# Antibody variants against a DUF1918 domain-containing protein

The target is a DUF1918 domain-containing protein from Actinomycetes: MRAAVGDRLHVHSRSVGSTPQVAEVIDVQGADGGPPFRVRYPDGHESVVFPGPDCTVEHLQDAPHSATS

The starting antibody Fv, numbered sequentially along each chain: VH: EVQLVQSGAEVKKPGASVKVSCKASGYGSNDLNIHWVRQAPGQGLEWIGYIYTNWDSITYRRKFQGRVTMTADTSTSTVYMELSSLRSEDTAVYYCARIDYALQTLHYWGQGTLVTVSS VL: DVQVTQSPSSLSASVGDRVTITCRSSQSLQDSDEKENLSWYLHKPGKAPQLLIYEASKRASGVPDRFSGSGSGTDFTLTISSLQPEDFATYYCQQLLYLPFTFGQGTKVEIK

Here is the predicted structure of the unmutated complex.
């Protein structure tokens, strides 16, 4: 699993019963394009995170057919 | 709770390699995000790098680039750190540690592996 | 690399003393939500390091309330309000905002 700048991560809430949060990847810090990621939440705050096992990635571009520059 | 158990002490000569294992057990042990930290005698803790198997992601501190290799066997929940071209300065206790994702810090630690490099 | 410098390098203290250790980072460790990416560990020879404090001020589970952390940005403090016999150890801070995740050089707390 990989993420790029502009992708959205669906991350765990910090407490039970809270709505899962969606955060935009704004920087990819790991070697080879992996975690940790710097992310921005809808309220504008940023954080650096290692995503947990329940994290999912929403790609802005799902299809490879636009591989032209 | 996650528990990390490391392989036993090693004595090596300069120029050799050492491979230290770190086996994870307990709740969540199939998710291997393992960092390696060492402490040379009389010195502080030094971060070496990490391997995160779910993302096929490995990062080494630049100082160790080219001499360290981290691998994993997910079927046994075990991570390995191999350090090559050993020198006397590599004598240290080597620890593995796992991220706690809620805390975003190194919460679970192995017992340490003493590696002694001497002629 | 972000440098993290502890003060003092060592200190001598008696059981019951209040002990204060400082940690200074070469760059701010605050992300934009006021989260401070600094942890404190206790380390005894022959033992694994033990997490005490995360996010500069939050105690890890099972850590006694005599341990407290404070600070923001570049300046951080670990306080032990009443030193106990089991607290004689070396203490490390670690920044976890920028790779590589660097440690302070350590502060050894010795019995007087």
């Amino acid at each position: 699993m990989r993420a790029a700048v502009g992708d959205r991560l669906h991350v765990h809430s910090r407490s039970v019963g809270s709505t899962p949060q969606v955060a935009e990847v704004i920087d990819v810090q790991g070697a080879d394009g992996g975690p940790p990621f710097r992310v921005r939440y809808p309220d504008g705050h940023e954080s650096v995170v290692f995503p947990g096992p329940d994290c999912t990635v929403e790609h802005l571009q799902d299809a490879p057919h636009s591989a032209t520059s | 709770e996650v528990q990390l158990v490391q392989s036993g002490a090693e004595v090596k000569k300069p120029g050799a390699s050492v491979k230290v294992s770190c086996k994870a057990s307990g709740y969540g042990s199939n998710d291997l995000n393992i960092h390696w930290v060492r402490q040379a005698p009389g010195q502080g803790l030094e971060w070496i790098g990490y391997i995160y198997t779910n993302w096929d992601s490995i990062t080494y501190r630049r100082k160790f680039q080219g001499r360290v290799t981290m691998t994993a066997d997910t079927s046994t929940s075990t991570v390995y750190m191999e350090l090559s071209s050993l020198r006397s300065e590599d004598t240290a206790v080597y620890y593995c540690a796992r991220i706690d994702y809620a805390l975003q810090t190194l919460h679970y630690w192995g017992q340490g592996t003493l590696v002694t490099v001497s002629s | 690399d972000v440098q993290v410098t502890q003060s003092p390098s060592s200190l001598s203290a008696s059981v019951g003393d209040r002990v204060t250790i400082t940690c200074r980072s070469s760059q701010s460790l605050q992300d934009s939500d006021e989260k401070e990416n600094l942890s404190w560990y206790l380390h005894k020879p022959g033992k694994a390091p033990q997490l005490l404090i995360y996010e500069a001020s939050k105690r890890a589970s099972g850590v006694p309330d005599r341990f407290s952390g404070s600070g923001s940005g570049t300046d951080f403090t670990l306080t032990i309000s009443s030193l106990q016999p089991e607290d004689f150890a070396t203490y490390y801070c670690q920044q976890l905002l920028y790779l590589p995740f660097t440690f302070g050089q350590g502060t050894k707390v010795e019995i007087k």

All structures and binding effects described here are computed, not measured.

1. Heavy-chain A102E comes with light-chain D33N. Ala102 has no stable target contact, while Asp33 rests against target His45. This variant probably binds more strongly and becomes the baseline. Asn33 still meets His45 and Glu102 finds no steady partner, so the contacts do not explain the gain.

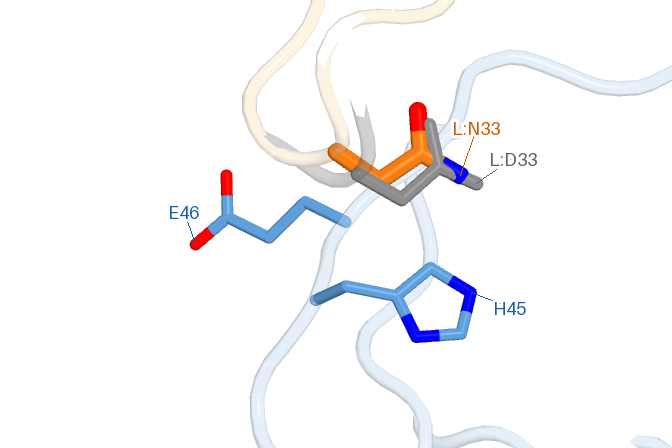
Light-chain D33N beside target His45 and Glu46, with the old side chain gray, the new one orange and target residues blue. In every panel, a dashed line is a polar contact in that particular model; the description keeps to bonds found in a majority of the models.

2. Heavy-chain N33V and light-chain K35H replace an asparagine lying against target Phe50 and a lysine hydrogen-bonded to target Ser47. Compared with the baseline, the variant shows a predicted loss of affinity and is dropped. Val33 leaves Phe50, as does heavy-chain Tyr50, and the new histidine only grazes Ser47. Histidine may lack the reach for lysine's bond, though neither change is tested alone.

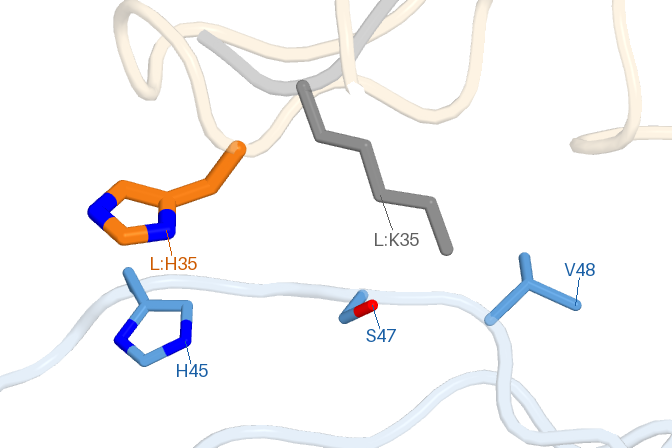
Light-chain K35H near target His45, Ser47 and Val48.

3. In heavy-chain D56S/S57M, the original Asp56 bonds through its backbone to target Arg2, while Ser57 bonds to target Asp32 and touches Pro35. The variant is predicted to engage the target far less strongly, so the baseline stays. Both hydrogen bonds disappear, and Met57 lies against target Gly34. Methionine may be too bulky so close to this target loop.

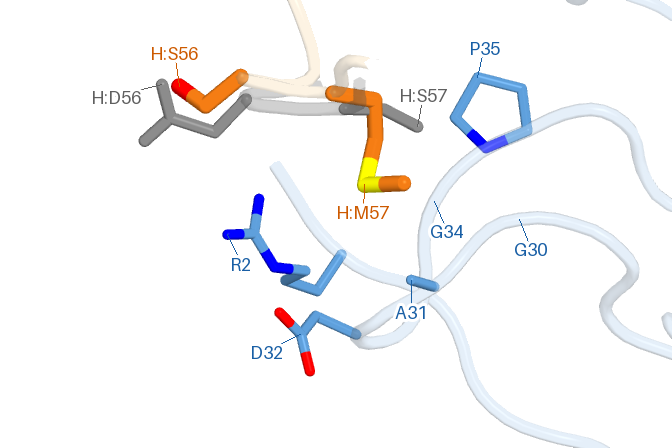
Heavy-chain D56S/S57M near target Arg2, Asp32, Gly34 and Pro35.

4. Next is heavy-chain I58L/T59V/Y101K/E102A. The Ile58 backbone bonds to target Asp32, Thr59 bonds to the target Ala31 backbone, Tyr101 covers target Phe50 through Pro53, and Glu102 has no steady partner. In the model, these changes greatly loosen binding and are discarded. No reliable bound arrangement emerges, but losing the threonine hydroxyl and the broad tyrosine ring is a plausible cause.

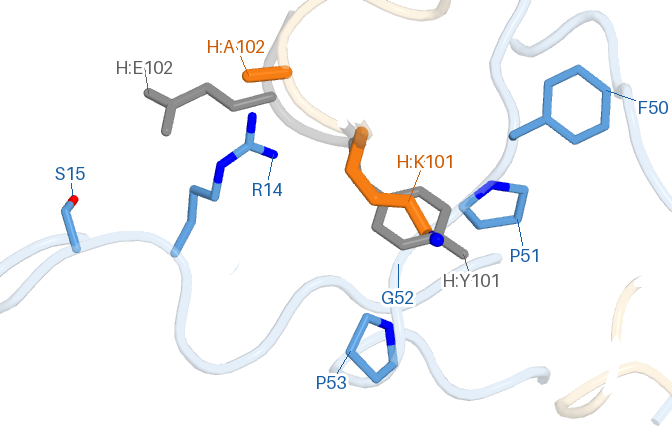
Heavy-chain Y101K/E102A with target Arg14, Ser15 and Phe50 through Pro53.

5. Heavy-chain T59S/Y101P again alters the residues facing target Ala31 and Phe50 through Pro53. Computed target engagement is greatly reduced, and the baseline stands. The binder cannot be placed with confidence. Since serine retains a hydroxyl, suspicion falls on proline, which removes the aromatic surface and constrains the loop, but the effects are not separated.

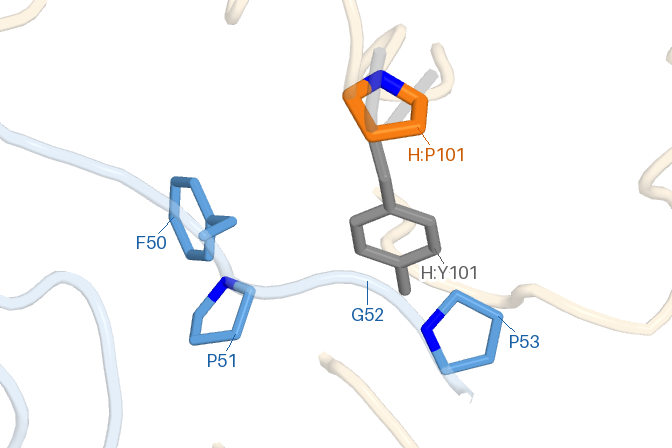
Heavy-chain Y101P with target Phe50, Pro51, Gly52 and Pro53.

6. Heavy-chain S57A and light-chain S32G remove hydroxyls that bond to target Asp32 and the target Glu46 backbone, respectively. The pair leaves the predicted association about the same and is not adopted. Ala57 just brushes target Gly34 and Pro35, and Gly32 brushes Glu46. Neither hydroxyl seems essential when the replacement is small.

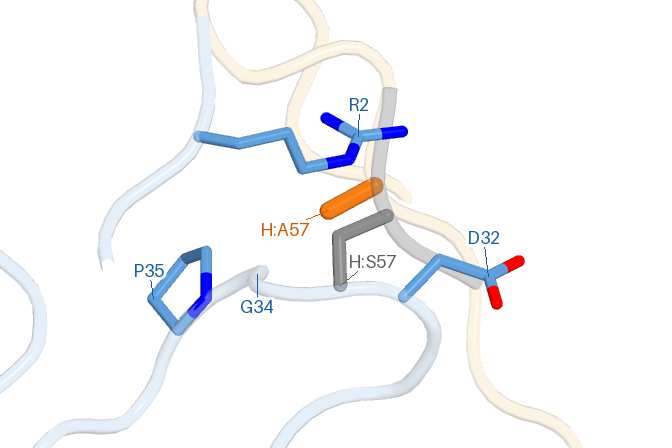
Heavy-chain S57A near target Asp32, Gly34 and Pro35.

7. Heavy-chain Y52K/N54R puts positive charges into CDR-H2. Tyr52 contacts target Pro35 and Phe50 and bonds to the Pro51 backbone, while Asn54 hardly reaches target Met1. The variant probably binds far less strongly and is set aside. Its placement is too uncertain to assign contacts. A flexible lysine is likely a poor substitute for a ring against these nonpolar residues, though arginine may contribute.

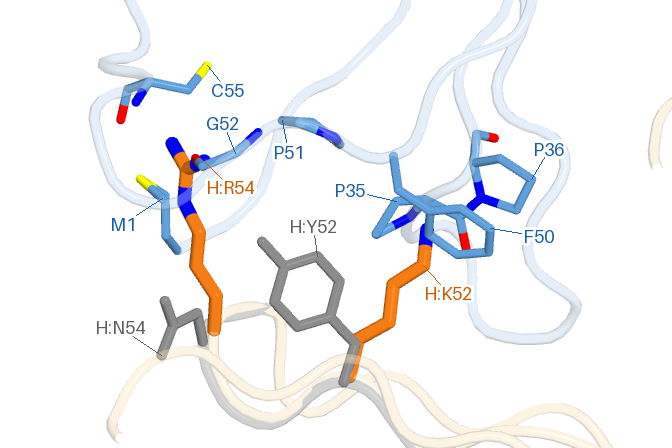
Heavy-chain Y52K/N54R, laid onto the earlier design's pose, near target Met1, Pro35, Phe50 and Pro51.

8. Light-chain S32I/N33K replaces the serine bonded to the target Glu46 backbone and the asparagine against target His45. Compared with the baseline, it shows a computed loss of affinity and is not kept. Ile32 touches target His45 and Glu46, and Lys33 touches target Asp43 and His45. The added bulk apparently does not suit this polar strand edge.

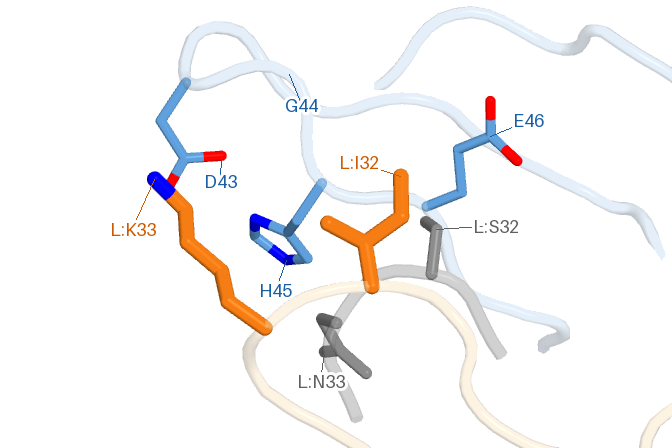
Light-chain S32I/N33K beside target Asp43 through Glu46.

9. In light-chain L97I/Y98K, the original Leu97 sits on target Val48, and Tyr98 has no lasting contact. The variant is expected to engage the target more strongly and becomes the baseline. Ile97 retains Val48, Lys98 skims target Gln29, and the backbones of light-chain Ile97 and Leu99 now hydrogen-bond to Gln29. The benefit may therefore come from how CDR-L3 presents its backbone.

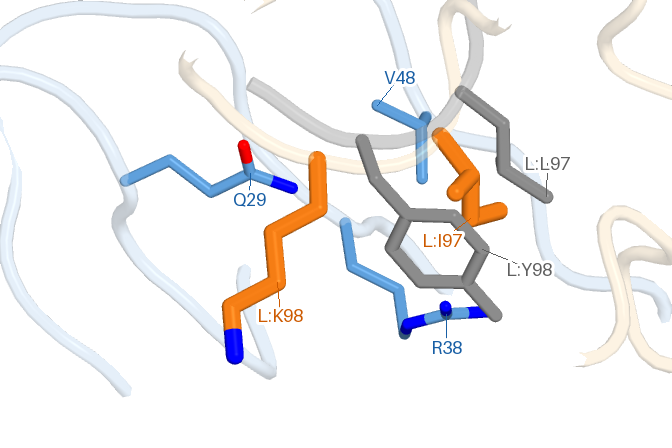
Light-chain L97I/Y98K near target Gln29, Arg38 and Val48.

10. Heavy-chain Y27K/Y52N/D56P/I58L replaces Tyr52, which meets target Pro35, Phe50 and Pro51, along with residues that only graze target Arg14, Met1 and Ala31 in this baseline. The changes are predicted to loosen binding and are dropped. Asn52 barely reaches Pro35, Pro56 meets target Arg2, Lys27 has no steady partner, and Leu58 stays marginal. As in variant 7, losing the Tyr52 ring is a likely cost.

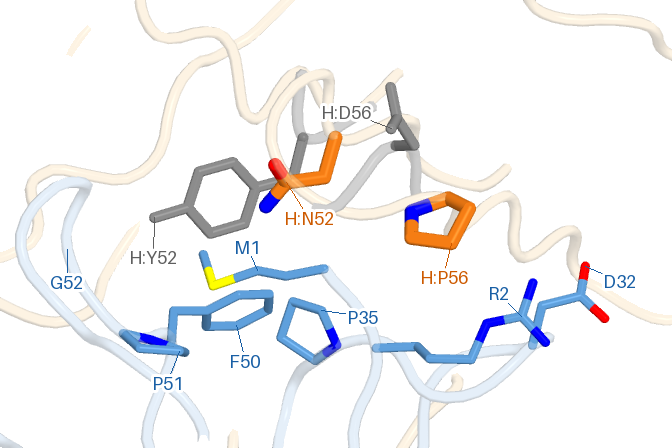
Heavy-chain Y52N/D56P near target Arg2, Pro35, Phe50 and Pro51.

11. Heavy-chain S57Y/T59V alters residues now in light contact with the target loop around Ala31. Modelled engagement is reduced, so the baseline stays. Tyr57 spreads over that loop and target Arg2 and bonds to the Ala31 backbone, but Val59 loses touch, and heavy-chain Trp55 no longer rests on target Arg2, Ala3 or Pro35. A large residue at 57 may gain its contacts at a neighbour's expense.

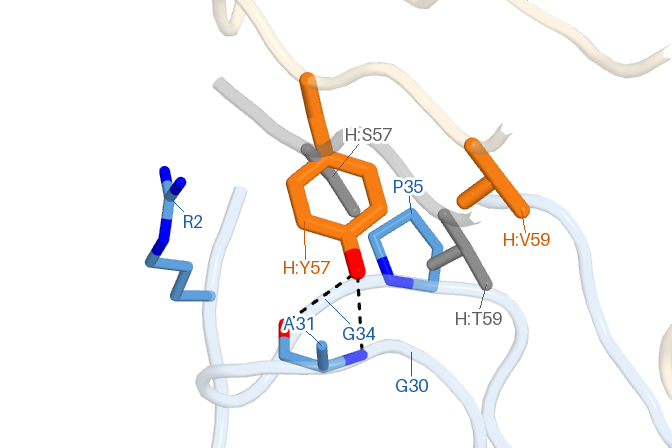
Heavy-chain S57Y/T59V near target Arg2, Ala31, Gly34 and Pro35.

12. In heavy-chain H35I/Q104I, the original His35 touches target Phe50, while Gln104 touches target Val49 and bonds to the Phe50 backbone. The pair weakens the predicted association and is discarded. Ile35 makes no stable contact, and Ile104 lies against target Val48 and Phe50 without the bond. Isoleucine's side chain cannot satisfy a polar backbone group, which may explain part of the loss.

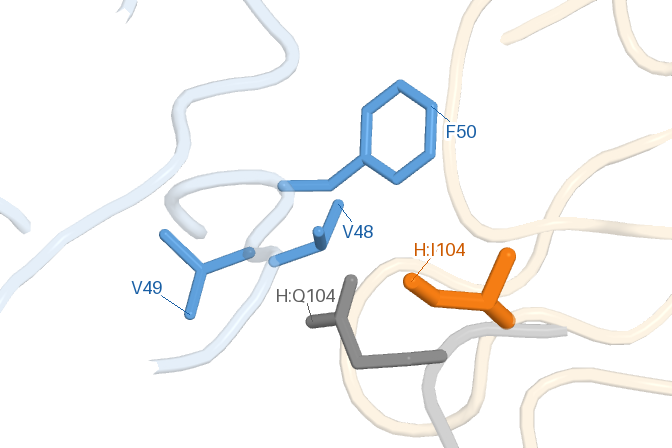
Heavy-chain Q104I beside target Val48, Val49 and Phe50.

13. Heavy-chain L103I accompanies light-chain I97Y/K98R/L99P. Leu103 has no steady contact and Lys98 skims target Gln29. Ile97 and Leu99 bond to Gln29 and touch target Val48 and Pro36, respectively. The variant probably binds about as strongly and is not adopted. Tyr97 adds a hydrogen bond to target Arg38, but Pro99 loses the bond to Gln29, and heavy-chain Asn33, His35 and Tyr50 leave target Phe50. Gains and losses may cancel.

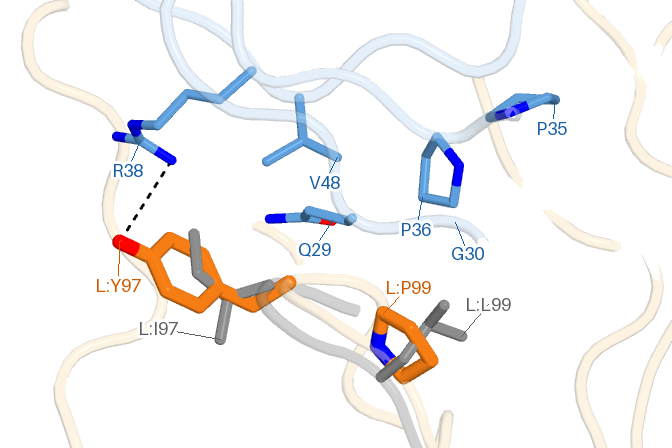
Light-chain I97Y/L99P near target Gln29, Pro36, Arg38 and Val48.

14. Next is light-chain S32G/N33D/A56G/F101L. Ser32 bonds to the target Glu46 backbone, Asn33 touches target His45, Ala56 has no stable contact, and Phe101 meets target Pro36 and Phe50. The variant shows a predicted gain in affinity and becomes the baseline. Gly32 and Asp33 both form backbone-to-backbone hydrogen bonds with Glu46, and Asp33 also bonds to target His45 and Ser47. Leu101 keeps Phe50, although heavy-chain Asn33, His35 and Tyr50 lose it. Closer pairing with the target strand is a plausible reason. Because variant 6 gains nothing with Gly32 and variant 1 improves while removing Asp33, the benefit may depend on the combination.

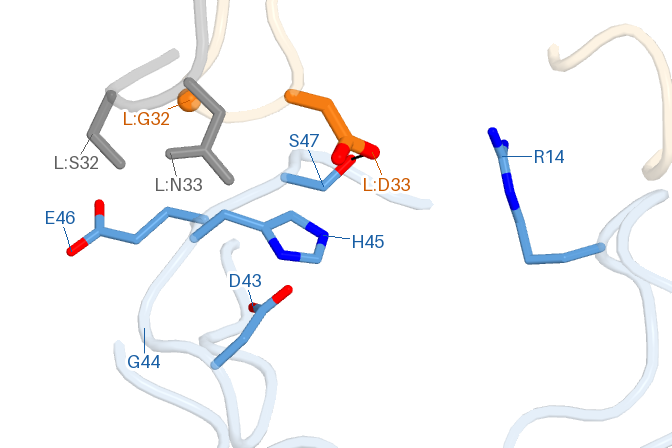
Light-chain S32G/N33D beside target His45, Glu46 and Ser47.

15. Heavy-chain D31S/D56N/S57G comes with light-chain K98R. Asp31 touches target Pro53, Asp56 and Ser57 bond to the backbones of target Met1 and Ala31, and Lys98 touches target Gln29. The variant is predicted to engage the target about as strongly, and the baseline remains. Those heavy-chain contacts fade or vanish, while Arg98 forms a salt bridge with target Asp27. Either the bridge compensates or the lost contacts matter little.

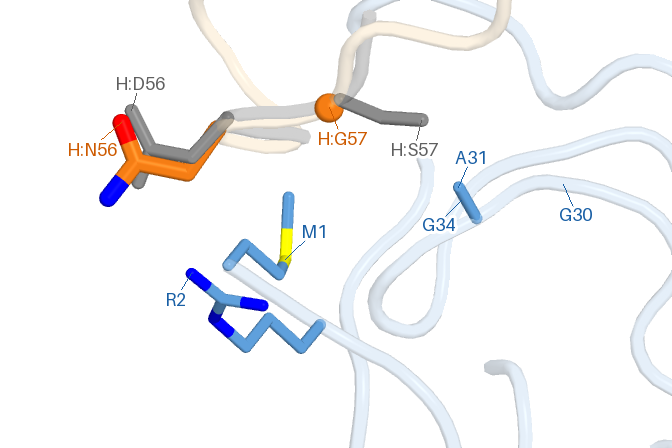
Heavy-chain D56N/S57G near target Met1, Arg2 and Ala31.

The best design overall is variant 14: VH: EVQLVQSGAEVKKPGASVKVSCKASGYGSNDLNIHWVRQAPGQGLEWIGYIYTNWDSITYRRKFQGRVTMTADTSTSTVYMELSSLRSEDTAVYYCARIDYELQTLHYWGQGTLVTVSS VL: DVQVTQSPSSLSASVGDRVTITCRSSQSLQDGDEKENLSWYLHKPGKAPQLLIYEGSKRASGVPDRFSGSGSGTDFTLTISSLQPEDFATYYCQQLIKLPLTFGQGTKVEIK

It carries heavy-chain A102E and light-chain S32G/A56G/L97I/Y98K/F101L, with light-chain position 33 back at its original aspartate. It is predicted to bind far more strongly than the starting design, with moderate confidence in the modelled interface.

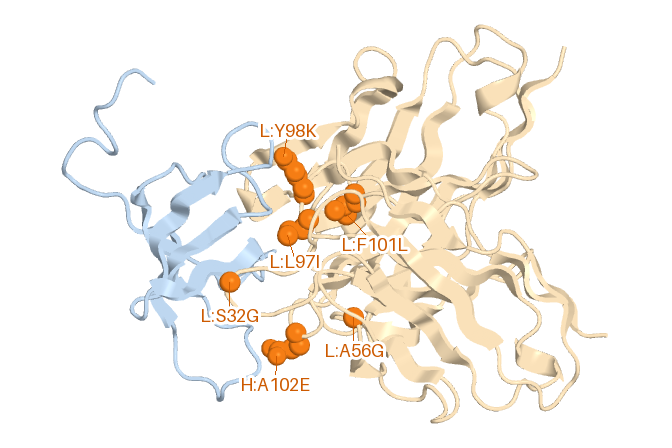
The final complex, with the target pale blue, the binder pale orange and side chains that differ from the start as orange spheres.

Every variant combines changes, so the target's preferences at single positions are inferences. The predictions favor aromatic rings at heavy-chain 52 and 101, against target Pro35 and Phe50 through Pro53. Heavy-chain Trp55, never replaced, covers a largely nonpolar patch including target Met1, Phe37 and Val57. Around these rings, they favor side chains that hydrogen-bond to the target backbone, as heavy-chain Thr59 and Gln104 do, and a small residue at heavy-chain 57.

On the light chain, they favor Gly32 with Asp33 along the target strand from His45 to Ser47, and Lys35 reaching target Ser47. Light-chain Ile97 and Leu99 offer backbone bonds to target Gln29 plus nonpolar packing, and leucine suffices at light-chain 101 against target Phe50. The predictions argue against bulk at heavy-chain 57 or light-chain 32 and 33, against replacing heavy-chain Tyr52 or Tyr101, and against trading the polar groups at heavy-chain 59 and 104 for hydrocarbon.